Client: The target is a KfrA N-terminal DNA-binding domain-containing protein from Inquilinus.

Target sequence: MTAAESFVDEMRELVRLAAYPGEPGETVKGSIRRAARRLRISFTQCRRLWYGERAAILAHEVEEIRRRAAAVLEEVEAAADHKLELVRAKRASLQQREHQCAA

Starting minibinder sequence: SRREAKELFRRMFRAFLRLMIRLQDEKERRHRRRRDDDDDDDDEEENVRASMSSAAFDSFIQSAADLYDALESGDSAAARRALAALLRMIGLAQ

Predicted complex (target, then binder):
Amino acid sequence: MTAAESFVDEMRELVRLAAYPGEPGETVKGSIRRAARRLRISFTQCRRLWYGERAAILAHEVEEIRRRAAAVLEEVEAAADHKLELVRAKRASLQQREHQCAA
Amino acid sequence: SRREAKELFRRMFRAFLRLMIRLQDEKERRHRRRRDDDDDDDDEEENVRASMSSAAFDSFIQSAADLYDALESGDSAAARRALAALLRMIGLAQ
């Protein structure tokens, strides 16, 4: 595996991660657009990275995308944490209503 | 501890994301290799990839909630079941 192939695979993973979580009914084009916005790169460049095209990418662009993707990952993790809290709160509310109704 | 459980959740969630991305990527690569005719069905392939499986994400969140609920109630059997489910979802075989 060459270093160039490693960068291509890494960049493909990072742009796809930046689109996560997807919205219901979202097309791939919509996902690419959102990832491009979050990573602050053009739609065309994001699409090329998304499909693993061997378009030229400069070393400073790779480093910028890595840094921005790390920030997006923190946002995605915070959103997942929030989703978990909402699920647990809803469960607790439903359990409380069931106990009160049974009384 | 609650702080330790939250850090564990975030690490497992990162592993879950990377696995989902790899699985989707492998599915897309297989579709490209099998498509060898003149028809261009990129729109269908793009639509299939529109969302990373929301059912898988929902299952991950529900199993994480199961783990938290089991830990709070002290139900160690339920906690073990929830943890096993989470480990399967991130590719760590049980």

Consultant: All the structures and outcomes here are computed rather than measured, so real binding may differ.

Client: The first trial makes two binder substitutions, R32Y in helix 1 and D66N in helix 3. R32 rests against target Y51, and D66 forms a salt bridge with target R91. What happens?

Consultant: The pair is predicted to be tolerated, with no gain, so the starting design stays. Y32 finds no lasting contact, while N66 hydrogen-bonds to R91. Neither original interaction seems essential.

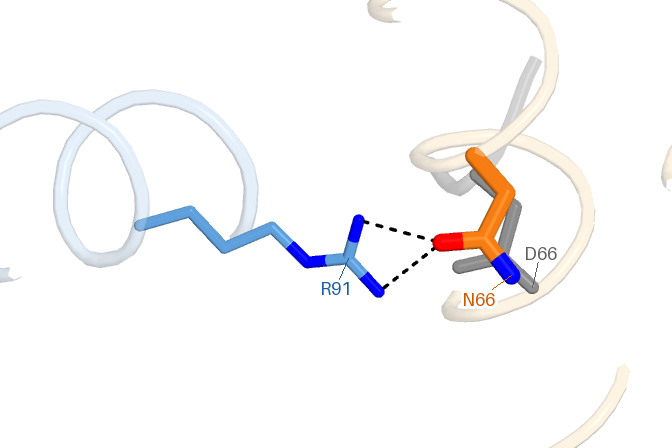
Binder D66N beside target R91, with the old side chain in gray, the new one in orange and target residues in blue. Here and below, any dashes link polar atoms that lie close in one sampled model; some don't hold up in repeat predictions, and the text doesn't count them.

Client: What about R10Y with D66G? In binder helix 1, R10 forms salt bridges with target E74, E77 and D81, while D66 pairs with target R91.

Consultant: These too are predicted to be tolerated, without improvement. Y10 lies against E77 and D81, and G66 only grazes R91. A new salt bridge from binder K6 to target D81 may offset some of the lost charge pairing.

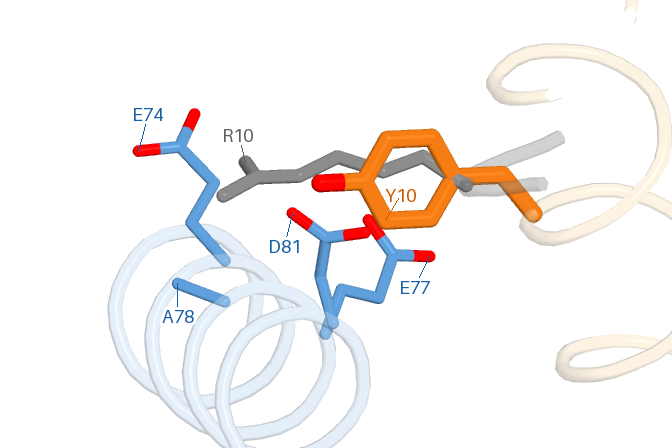
Binder R10Y with target E74, E77, A78 and D81.

Client: And R10K alone, which keeps a positive charge facing that acidic patch?

Consultant: The predicted effect is neutral. K10 touches target E77 without the arginine's salt bridges, and binder K6 again pairs with target D81. Those bridges from position 10 appear dispensable.

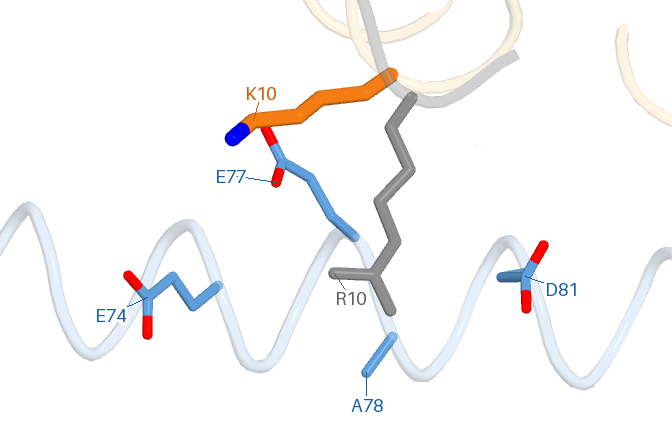
Binder R10K with target E74, E77, A78 and D81.

Client: The next trial combines K6Y and E46I. K6, in binder helix 1, touches target D81 and pairs with target E85. E46, in helix 2, has no consistent partner.

Consultant: They are predicted to be tolerated, but bring no benefit and are not kept. Y6 hydrogen-bonds to D81, and I46 sits against target G25. Backbone hydrogen bonds appear from binder E45 and N47 to target V28 and E26, perhaps only making up for the lost salt bridge.

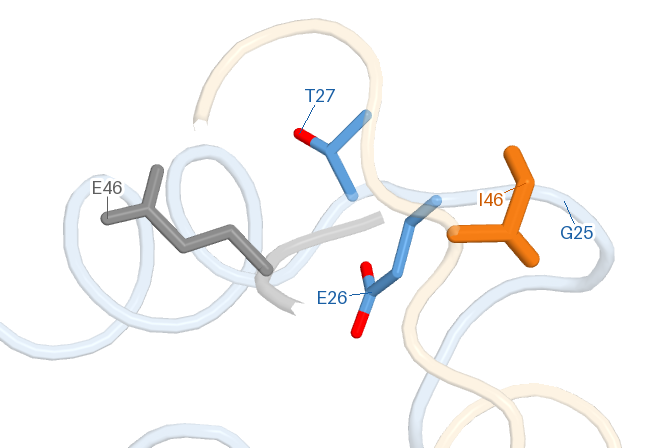
Binder E46I near target G25, E26 and T27, with the old binder overlaid on the new pose.

Client: Suppose the unpartnered E46 becomes aspartate instead, E46D?

Consultant: That substitution is predicted to be advantageous, and gives the best design so far. D46 forms a salt bridge with target R47, hydrogen-bonds to target Y51, and makes backbone hydrogen bonds along target T27, V28 and K29. Binder E45 also pairs with R47. The charge is unchanged, so length probably matters: a shorter acid may reach R47 while letting the two backbones meet.

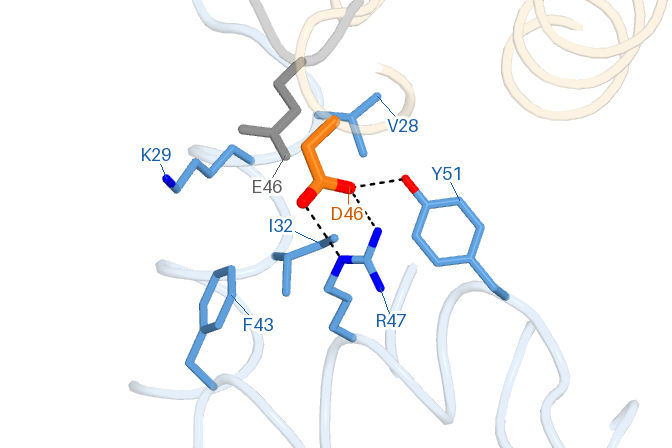
Binder E46D with target V28, K29, I32, F43, R47 and Y51, the old binder overlaid on the new pose.

Client: With D46 carried forward, what do E45I and V48L do? Binder E45 pairs with target R47 and leans on target Y51. V48, in the following loop, bonds backbone to backbone with target V28.

Consultant: Together they are predicted to be damaging, and both are dropped. Neither new residue holds a contact, and binder D46 loses its backbone bonds to target V28 and K29. Removing the acid or enlarging the valine could unseat this stretch, but the trial cannot separate the two.

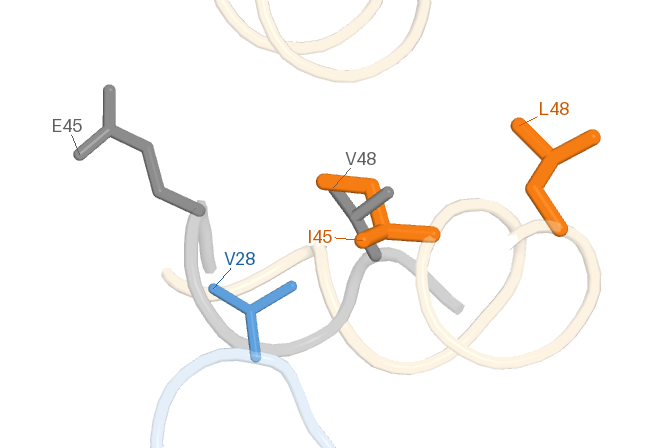
Binder E45I and V48L near target V28, with the old binder overlaid on the new pose.

Client: What of F16V in binder helix 1? F16 only brushes target Y20.

Consultant: It is predicted to be severely damaging and is discarded. V16 has no stable target contact, and farther away, binder E28 loses its packing on target V28, as does D46 its backbone bond there. The faint contact with Y20 hardly explains so large an effect. The ring may instead support the binder's own core and keep its helices positioned.

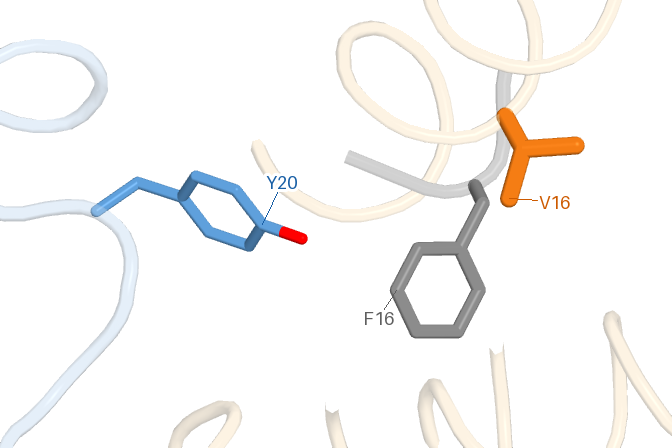
Binder F16V beside target Y20.

Client: Next come R2Y and E72A. R2, at the start of binder helix 1, has no regular partner, and E72, in helix 3, forms a salt bridge with target R88.

Consultant: The prediction is that both together are tolerated, leaving the best design so far unchanged. Y2 just reaches target E85, and A72 scarcely meets R88. The bridge may be expendable because binder D69 also pairs with R88.

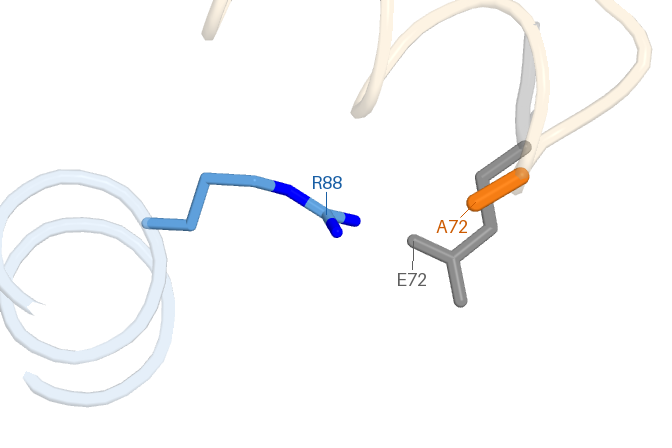
Binder E72A beside target R88.

Client: How about K6N with D66E? Binder K6 now only skims target E85, and D66 still pairs with target R91.

Consultant: This combination is predicted to be neutral and is not kept. N6 lightly touches target D81. E66 retains the salt bridge and also lies along R91, and binder A65 meets target V87. Binder Q62 loses its hydrogen bond to R91, so the changes may cancel out.

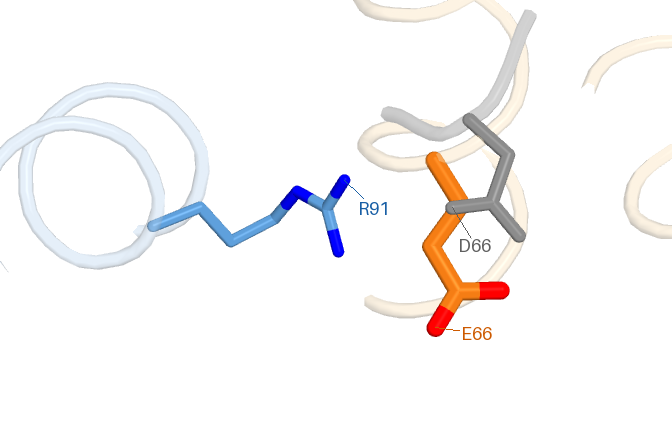
Binder D66E beside target R91.

Client: And A50I with Y68L? In the binder's loop, A50 touches target E26 and shares a backbone hydrogen bond with it. Y68, in helix 3, lies against target L84 and R88.

Consultant: These substitutions are predicted to be tolerated, though no better. I50 keeps the backbone bond and extends its packing to target T27, V28 and S31, while L68 still covers L84 and R88. There seems to be room for a larger hydrophobic residue at 50, but more contact need not mean a better design.

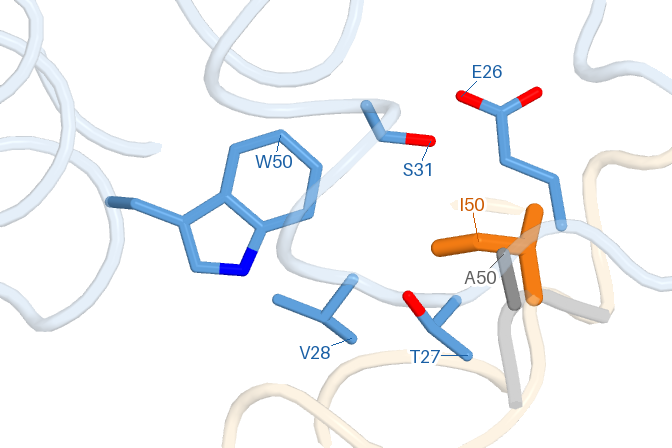
Binder A50I with target E26, T27, V28, S31 and W50.

Client: What if two aspartates are lengthened, D25E and D66E? D25, in binder helix 1, pairs with target R12, and D66 with target R91.

Consultant: The pair is predicted to be advantageous, and both join D46 in the best design so far. E25 now bridges target R12 and R16 and rests along R16, while E66 pairs with and lies along R91. An unfavorable approach between binder R29 and target R12 also disappears. Since D66E brought no gain alongside K6N, the longer reach at 25 is a plausible cause, but neither substitution is tested alone.

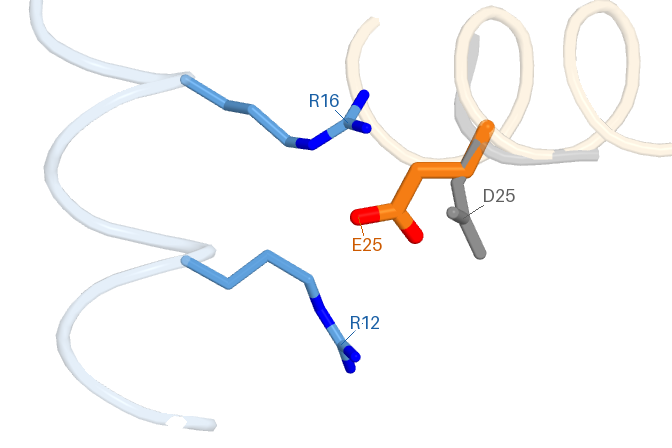
Binder D25E with target R12 and R16.

Client: From there, the next trial makes E28I and A50K. E28, in binder helix 1, pairs with target R16, touches target V28 and hydrogen-bonds to target W50. Binder A50 holds its backbone bond to target E26.

Consultant: Heavy damage is predicted, so neither is kept. Both positions lose their target contacts, and binder E45 switches from target R47 to R16, suggesting that the region rearranges. Isoleucine cannot replace the polar bonds of E28, and lysine may suit the loop poorly. Position 50 accepted isoleucine earlier, so bulk alone is an unlikely explanation, but either substitution could be responsible.

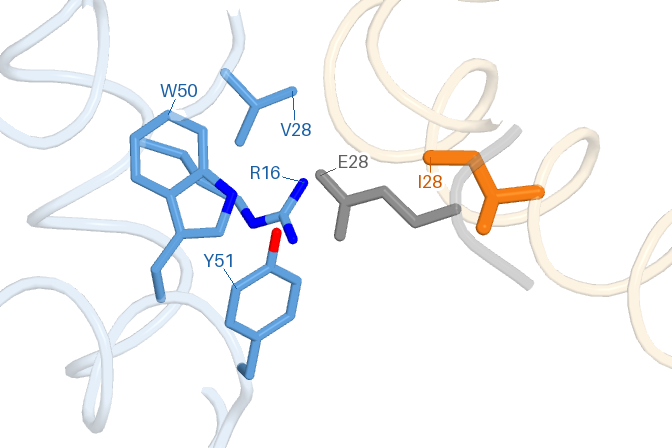
Binder E28I with target R16, V28, W50 and Y51.

Client: What about S54Q in binder helix 3, where the serine makes no sustained target contact?

Consultant: No real change is predicted, and the serine stays. Q54 finds no partner either, probably because this position lies clear of the target.

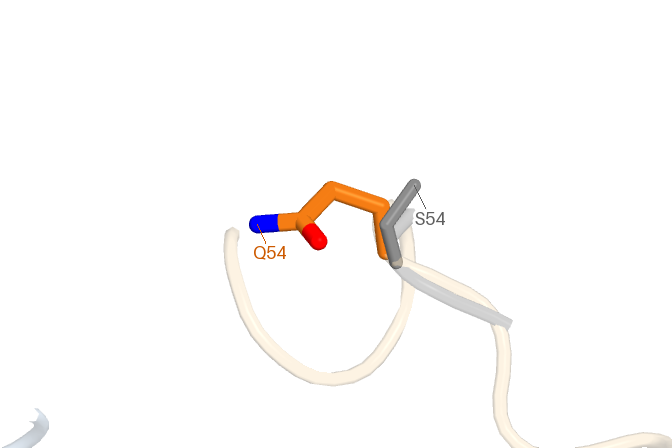
Binder S54Q, with no target residue close enough to be drawn.

Client: And Y68L on its own? Binder Y68 covers target L84 and R88, with a backbone hydrogen bond to R88.

Consultant: Leucine is predicted to be tolerated, without displacing the best design so far. It loses the hydrogen bond but keeps the packing on both residues, which suggests that a hydrophobic side chain is enough here.

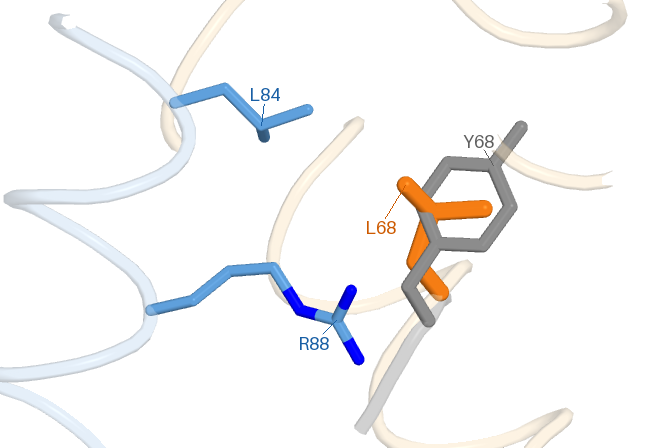
Binder Y68L with target L84 and R88.

Client: Suppose Y68L comes with A64M? A64, a helical turn before Y68, is only just in contact with target L84.

Consultant: Again the substitutions are predicted to be tolerated but offer no gain. M64 makes hardly any more contact than alanine, and L68 rests on L84 alone. The added bulk apparently finds no pocket to fill.

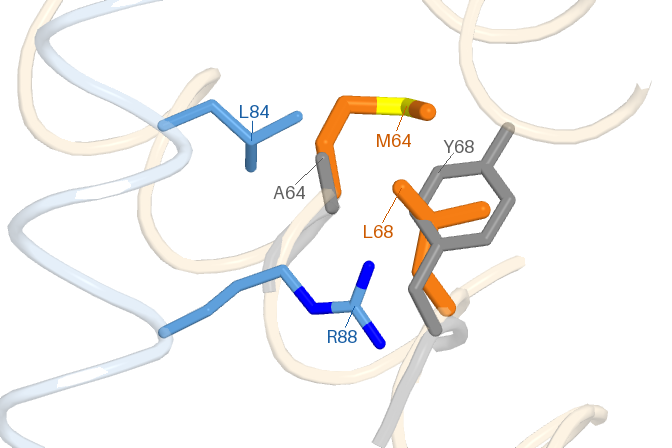
Binder Y68L and A64M with target L84 and R88.

Client: What does D42I do? In binder helix 2, D42 meets target R47 through a salt bridge, packing and a backbone hydrogen bond.

Consultant: It is predicted to be tolerated, with no advantage, and is not kept. I42 loses those contacts, but binder E45 and D46 still pair with R47, which may make this acid redundant.

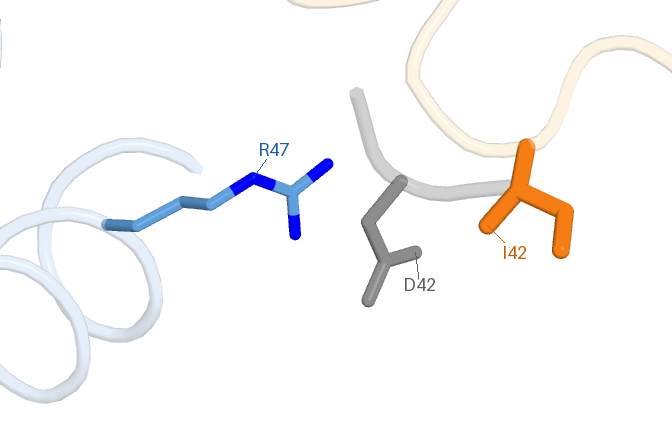
Binder D42I beside target R47.

Client: Which design is best overall?

Consultant: The one carrying D25E, E46D and D66E. It is predicted to be far better than the start, and its interface is modelled with confidence.

Final sequence: SRREAKELFRRMFRAFLRLMIRLQEEKERRHRRRRDDDDDDDDEEDNVRASMSSAAFDSFIQSAAELYDALESGDSAAARRALAALLRMIGLAQ

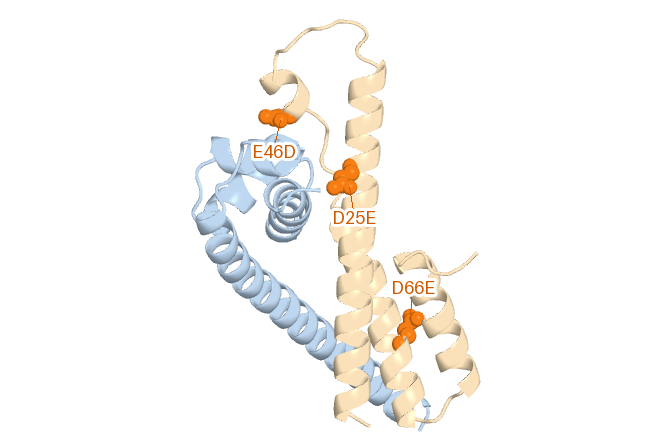
The whole final complex, with the target in pale blue, the binder in pale orange and side chains that differ from the start as orange spheres.

Client: So what does this target want from a binder?

Consultant: The predictions favor acids of suitable length facing its arginines. The clearest case is aspartate at binder position 46, which joins E45 at target R47. Glutamates at binder 25 and 28 serve target R12 and R16, while binder E66 and D69 meet target R91 and R88. Binder D46, V48 and A50 supply backbone hydrogen bonds to the target stretch from E26 to K29.

The modelled interface also rests on hydrophobic packing. Binder F9, F13, L17, I21, M52, F57 and I61 cover a surface that includes target L17, Y20, A80, L84 and V87, although no trial changes them. Tyrosine or leucine serves at binder 68, and positions 6, 10, 42, 54, 66 and 72 accept the replacements tried.

The predictions argue against shrinking binder F16 to valine, despite its slight target contact, and against the pairs E45I with V48L and E28I with A50K. They favor keeping that ring, those acids and the loop's backbone bonds to the target.